The target was a VCBS repeat-containing protein from Nocardia: MVDPKELPAGPSAETVVAVGGWSARYARVLAIAGNGQHAFALVDTNGDGVEVDIDELFRDHDGRWLPGMSSGAGGSLVPAGHDAVCSVGYGEDWDGLRYAYGRGDRPGPGQVRVGGQRIAVTVEESGWWVWVRP

The starting antibody Fv, numbered sequentially along each chain, was: VH: QVQLQQSDAELVKPGASVKISCKASGYTFTSYSIHWAKQKPEQGLEWIGYIVPIYGNAKYNEKFKGKATLTADKSSSTAYMQLNSLTSEDSAVYFCKRSYTDHWGQGTTLTVSS VL: DIQMTQSPASLSVSVGETVTITCRASENIGRFLAWYQQKQGKSPQLLVYAASILMDGVPSRFSGSGSGTQYSLKINSLQSEDFGSYYCQHYYNKLITFGGGTRLEIK

A model of the two together, with the target as the first chain:
């Protein structure tokens, strides 16, 4: 039974790997963002920086994370930029929930324009960020 | 508690159009998409697409573009699928389903007969 | 598009036997695979999601396994209530594709 304390907004990296069925030894979670009911994670599925997925997780009423939709992030996500924070991709889940992901040159807070909207993001130690509409 | 109630079976002639409804209850209609699937007798299921009620946009399996049109009416909590230019190949049972969870309508049988 | 190849197409077995139904995906879909049971005249019902997690209320004689491109649904000690059709379904890459189905008939 879940403790009555507030539940985390997103899953741990370990949960992301387990739910997606990725290699616990080789897969690397590059970034995670959650809004309480949904989370998106950018996963380097074999640890080589080339094969990357954007995975959605969905939280059921018991607080357990389950697989939502998943999508390839497309080709190589090799850092390209001169920009301090930049978008690499964005989309929606089946219910129209918007998400985005990208790069930054330093860990920490940043801002980026995605699809005509300015959003606040947190660049993780990997140099990547994920955002989900709150 | 969550329920998806579909409209009754239809018998129609080739070339006509039909509109199948899926009325939702027991949850907040605008929080989930409604998916549609086709099942011909003794054949498997085919996914048609889904409608996103809060925004009113739909996404389609390429096979069904031009054949199916998906809409939603937020005020009645009802999703609709219109099928156009009917042929005998459209004779099937059609199901609606809420996204993410195992909630299906009861199915609507469409028979296209000359 | 990701193709789902399900086998066998039909199977006739006796109560008490063990049945294995297989599904192959044309691409790696991770654990984003579900199994459905459909009784004649009814809507499908979800048995297994995430390849191996049983829905609440599904008897423990059902089990799902697999990852990547190869998946199985196993039914131990088949009961008369288990006959019907079974479908695998992926939900990877924002798409939904069903396998061709397996009709399970009980002798």

All structures and binding changes were computed predictions, not measurements.

Predicted binding after heavy Y55N was reduced. The CDR-H2 tyrosine had rested against target G96. The mutant could not be placed reliably on the target, so its contacts were unknown.

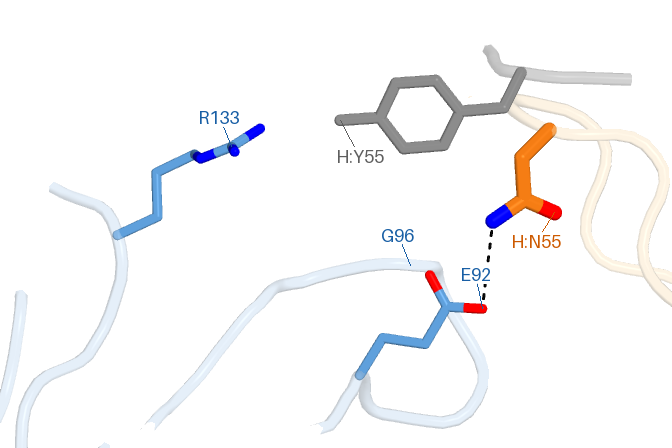
Heavy Y55N, with the old side chain in gray, the new one in orange and target E92, G96 and R133 in blue. Each close-up shows one of several predicted models, with close polar atoms joined by dashes; the text goes by what most predictions agree on, which may be fewer bonds.

For heavy V52N/light K94V, predicted binding was lower. Heavy V52 had contacted target D95, while light K94 in CDR-L3 lay against target M69 and hydrogen-bonded to target S70, E92 and W94. No dependable complex emerged, and neither substitution could be blamed alone.

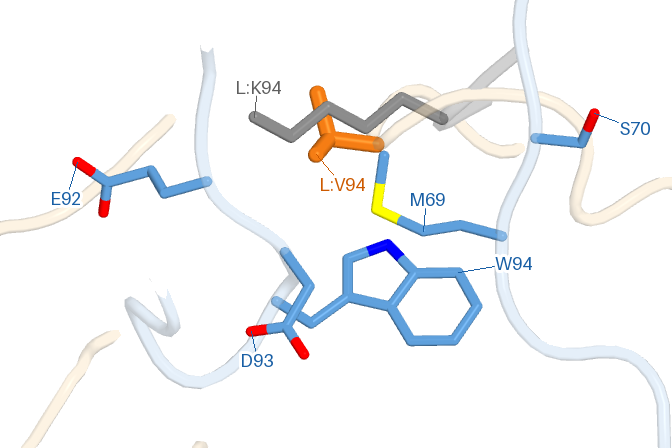
Light K94V with target M69, S70, E92, D93 and W94.

All told, the light L33F/L95T mutant was predicted to bind far more strongly, and became the best design so far. Neither leucine had contacted the target steadily, and of their replacements only T95 grazed target W94. Nearby, light N93 gained a backbone hydrogen bond to target S70, light K94 traded its hydrogen bond to target W94 for packing, and light Y91 lost packing. This suggested an indirect benefit through loop shape.

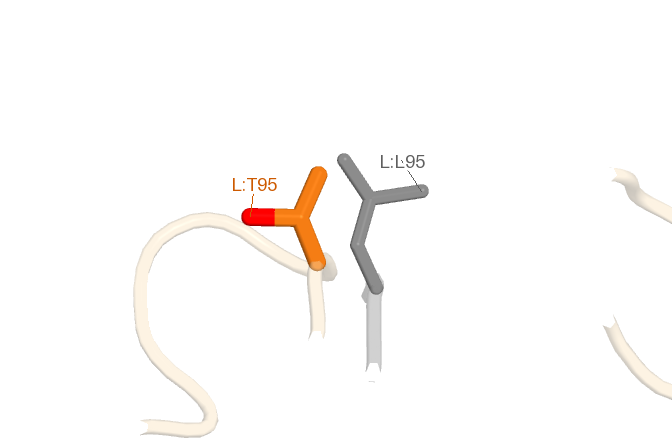
Light L95T, with no target residue close enough to draw.

Heavy S31V was called far worse in predicted binding. Both serine and valine only brushed target D95 from CDR-H1, and added packing by heavy Y100 and light Y91 did not explain the loss.

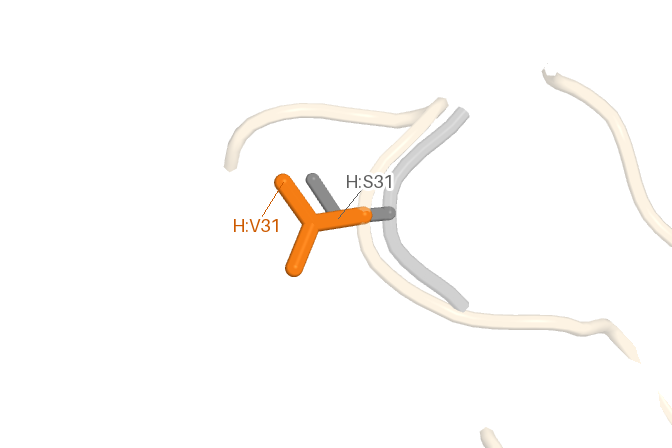
Heavy S31V, with no target residue close enough to draw.

Put simply, heavy Y55N/T101P made the modelled binder stick far more tightly, and both substitutions were kept. Heavy N55 exchanged the tyrosine's packing against target G96 and R98 for a hydrogen bond to target E92, and heavy N57 bonded there too, their amides suiting a carboxylate. Heavy P101 made no stable contact but may have reshaped CDR-H3, where Y100 lost hydrogen bonds to target E56 and D93. Since Y55N alone had harmed the starting design, any benefit from it probably depended on the proline or the earlier light-chain substitutions.

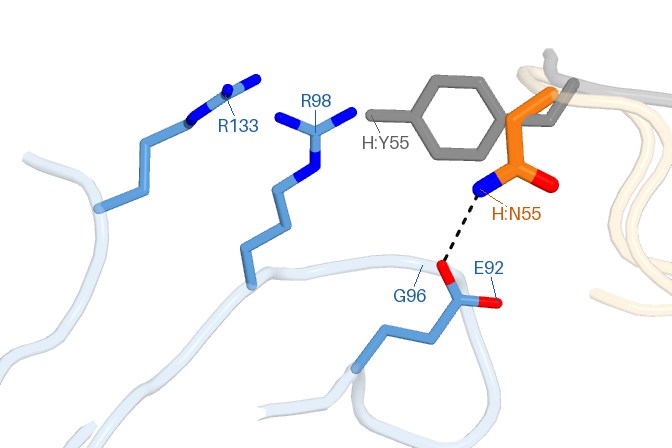
Heavy Y55N with target E92, G96, R98 and R133.

Predicted binding after heavy Y32K was sharply reduced. Like the tyrosine, the CDR-H1 lysine only skimmed target D95, forming no salt bridge. Light N28 lost contact with target W22, and light F32 with target D55 and M69, suggesting a shift across the interface.

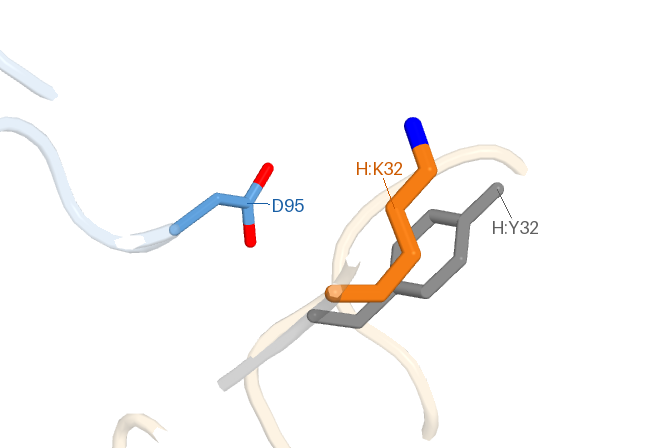
Heavy Y32K with target D95.

For heavy S31I/light I29V, computed binding was much lower. Heavy I31 remained marginal to target D95, while the shorter light V29 lost a faint CDR-L1 contact with target W22. These small changes left the size of the drop unexplained.

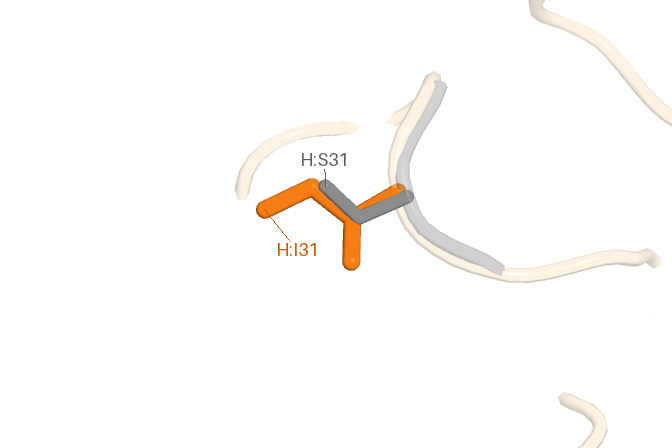
Heavy S31I, with no target residue close enough to draw.

Overall, the heavy S33R/light R31K mutant was expected to bind far more weakly. Heavy R33 formed a salt bridge with target D95 but gave up the serine's hydrogen bonds to target W94 and D95, and both CDR-H2 bonds to target E92 disappeared. Light K31 still met target G20 and G21 but lost the arginine's bond to the target V19 backbone. The new charge pair apparently could not replace these interactions.

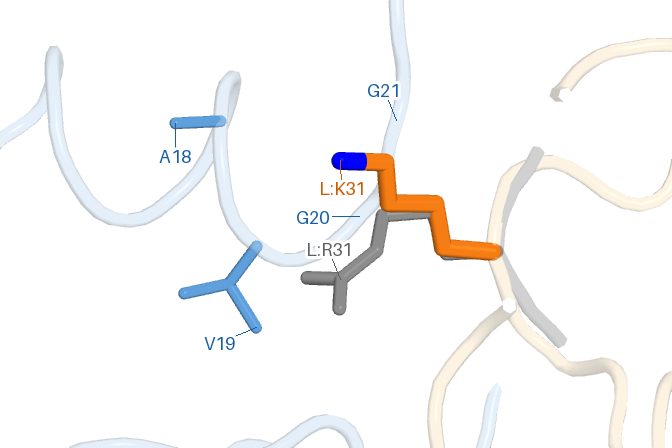
Light R31K with target A18, V19, G20 and G21.

The prediction for heavy S99Y/light Y92W was far worse binding. Heavy Y99 in CDR-H3 leaned on target W94 instead of hydrogen-bonding to target D95. Light W92 in CDR-L3 preserved the tyrosine's packing but not its hydrogen bond to target D53. Larger rings seemed a poor exchange for hydroxyls well placed beside aspartates.

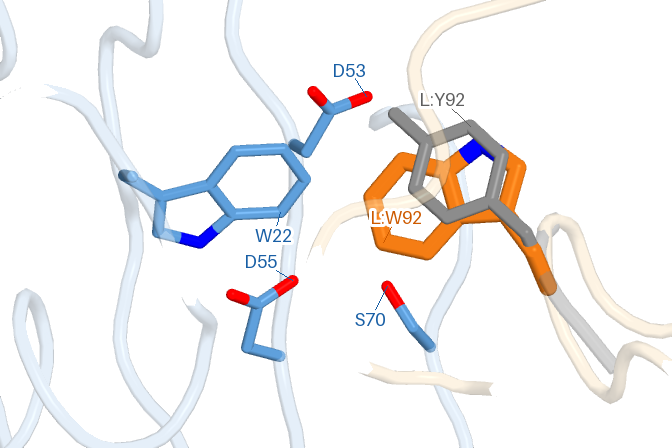
Light Y92W with target W22, D53, D55 and S70.

In short, light Y49R made the modelled binder hold much less tightly. This framework tyrosine had lain against target F58 and hydrogen-bonded to the target P67 backbone. A flexible, charged arginine plausibly suited that nonpolar patch poorly, although the mutant's placement was too uncertain to show this.

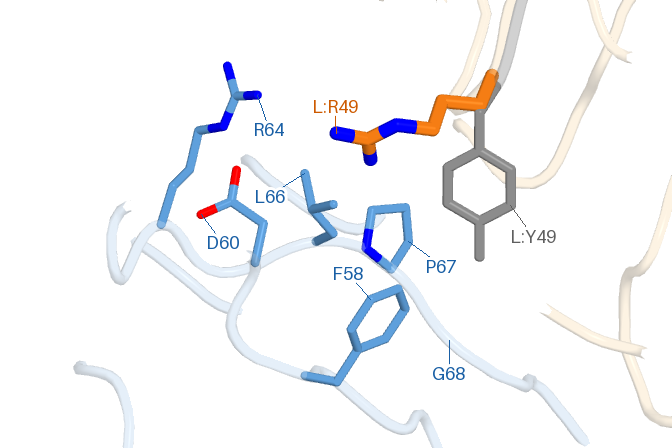
Light Y49R laid onto the earlier design's pose, with target F58, D60, R64, L66, P67 and G68.

Predicted binding after heavy S31D/V52T was about unchanged, and the pair was not kept. Heavy D31 stayed at the fringe of target D95. Heavy T52, similar in size to the loosely contacting valine, hydrogen-bonded to the target W94 backbone and packed against target D95, without a net gain for the pair.

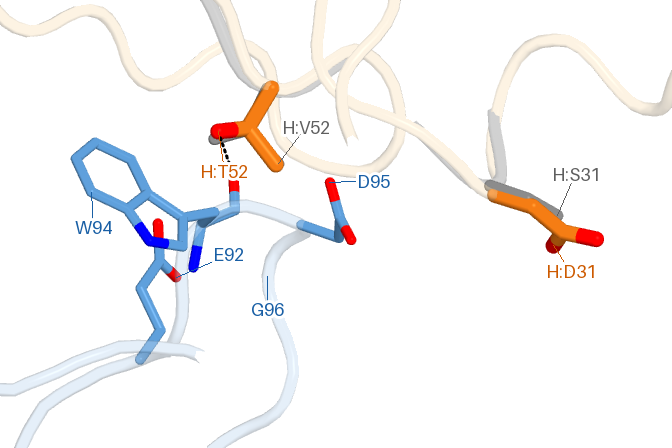
Heavy S31D/V52T with target E92, W94, D95 and G96.

For light Y92D/N93G, expected binding was far lower. Light D92 lost the ring's packing against target W22, D53 and S70 and its hydrogen bond to D53, which an aspartate might repel. Light G93 kept its backbone bond to target S70 but lost the bond to target G72. Neighbouring light K94 also lost hydrogen bonds, consistent with a loosened CDR-L3.

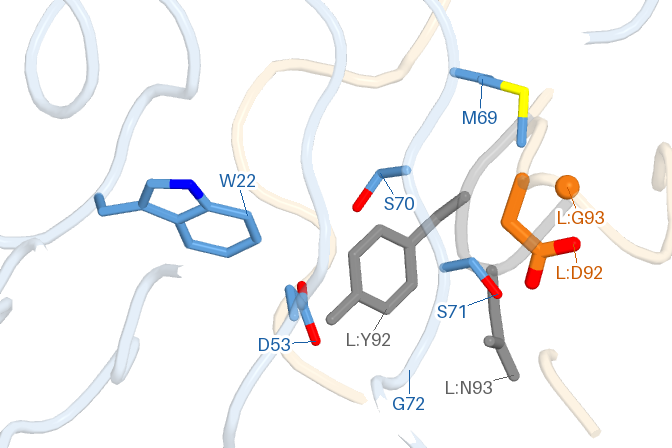
Light Y92D/N93G with target W22, D53, M69, S70, S71 and G72.

All told, the light Y91F mutant was predicted to bind more strongly, and became the best design so far. Both CDR-L3 rings made only glancing contact with target P67, G68 and W94. Shedding a hydroxyl in largely nonpolar surroundings may have helped, but the contacts did not establish a cause.

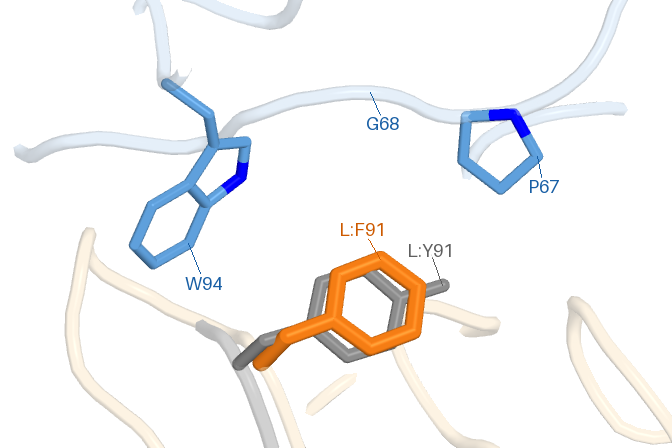
Light Y91F with target P67, G68 and W94.

Heavy Y32S/V52R was called far worse in computed binding. Heavy S32 remained peripheral, while heavy R52 retained packing against target D95 and added a salt bridge to target E92 and a hydrogen bond to the target D93 backbone. However, heavy S99 lost its bond to target D95, and light K94 its packing against target W94. Either the arginine's bulk or the missing ring may have disturbed this region.

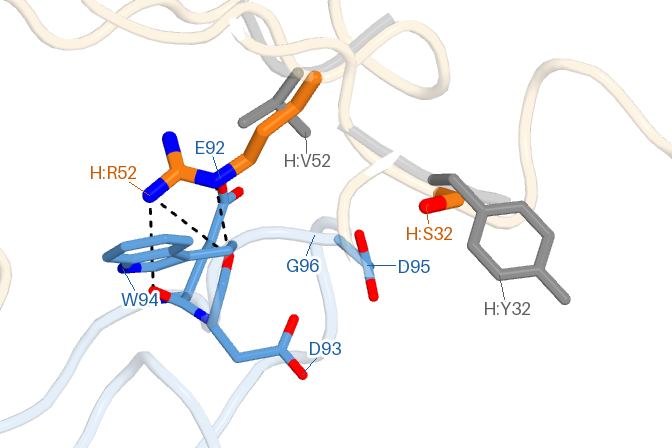
Heavy Y32S/V52R with target E92, D93, W94, D95 and G96.

Put simply, light F32G made the modelled binder stick far less tightly. The CDR-L1 phenylalanine had spanned target G20, W22, D55, P67, M69 and S70. Glycine made no lasting contact, probably leaving that surface uncovered.

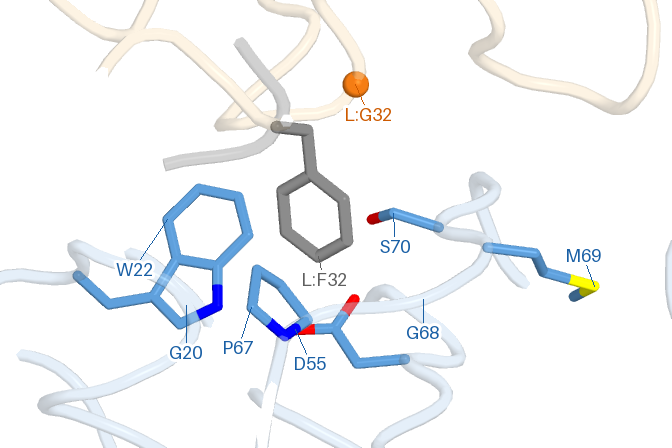
Light F32G with target G20, W22, D55, P67, G68, M69 and S70.

The best design overall, predicted to bind far better than the start through a confidently modelled interface, carried heavy Y55N/T101P and light L33F/Y91F/L95T: VH: QVQLQQSDAELVKPGASVKISCKASGYTFTSYSIHWAKQKPEQGLEWIGYIVPINGNAKYNEKFKGKATLTADKSSSTAYMQLNSLTSEDSAVYFCKRSYPDHWGQGTTLTVSS VL: DIQMTQSPASLSVSVGETVTITCRASENIGRFFAWYQQKQGKSPQLLVYAASILMDGVPSRFSGSGSGTQYSLKINSLQSEDFGSYYCQHFYNKTITFGGGTRLEIK

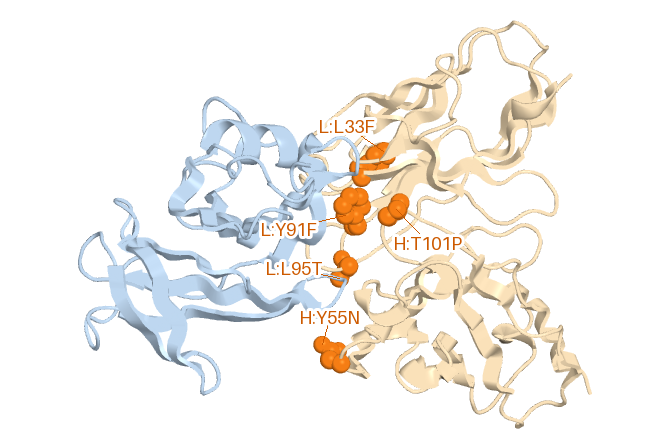
The final complex, with the target in pale blue, the binder in pale orange and side chains differing from the start as orange spheres.

The predictions favored small hydrogen-bonding residues at heavy S33 and S99 for target D95, with heavy H35 and Y50 and light K94 and I96 packed around target W94. Amides at heavy N55 and N57 suited target E92 in designs that also carried heavy P101 and light F33/T95. On the light chain, they favored aromatics: F32 over the patch around target W22 and P67, Y49 against target F58, Y92 bonded to target D53, and phenylalanine over tyrosine at position 91. The backbones of light N93 and K94 paired with target S70.

The predictions disfavored removing the light F32 or Y49 rings, replacing heavy Y32, and placing branched hydrophobic residues at heavy 31. Bulky residues at heavy 33, 52 or 99 and replacements of light Y92 also fared poorly, although they were tested only alongside other substitutions. New salt bridges did not rescue mutants that lost existing hydrogen bonds to target D95.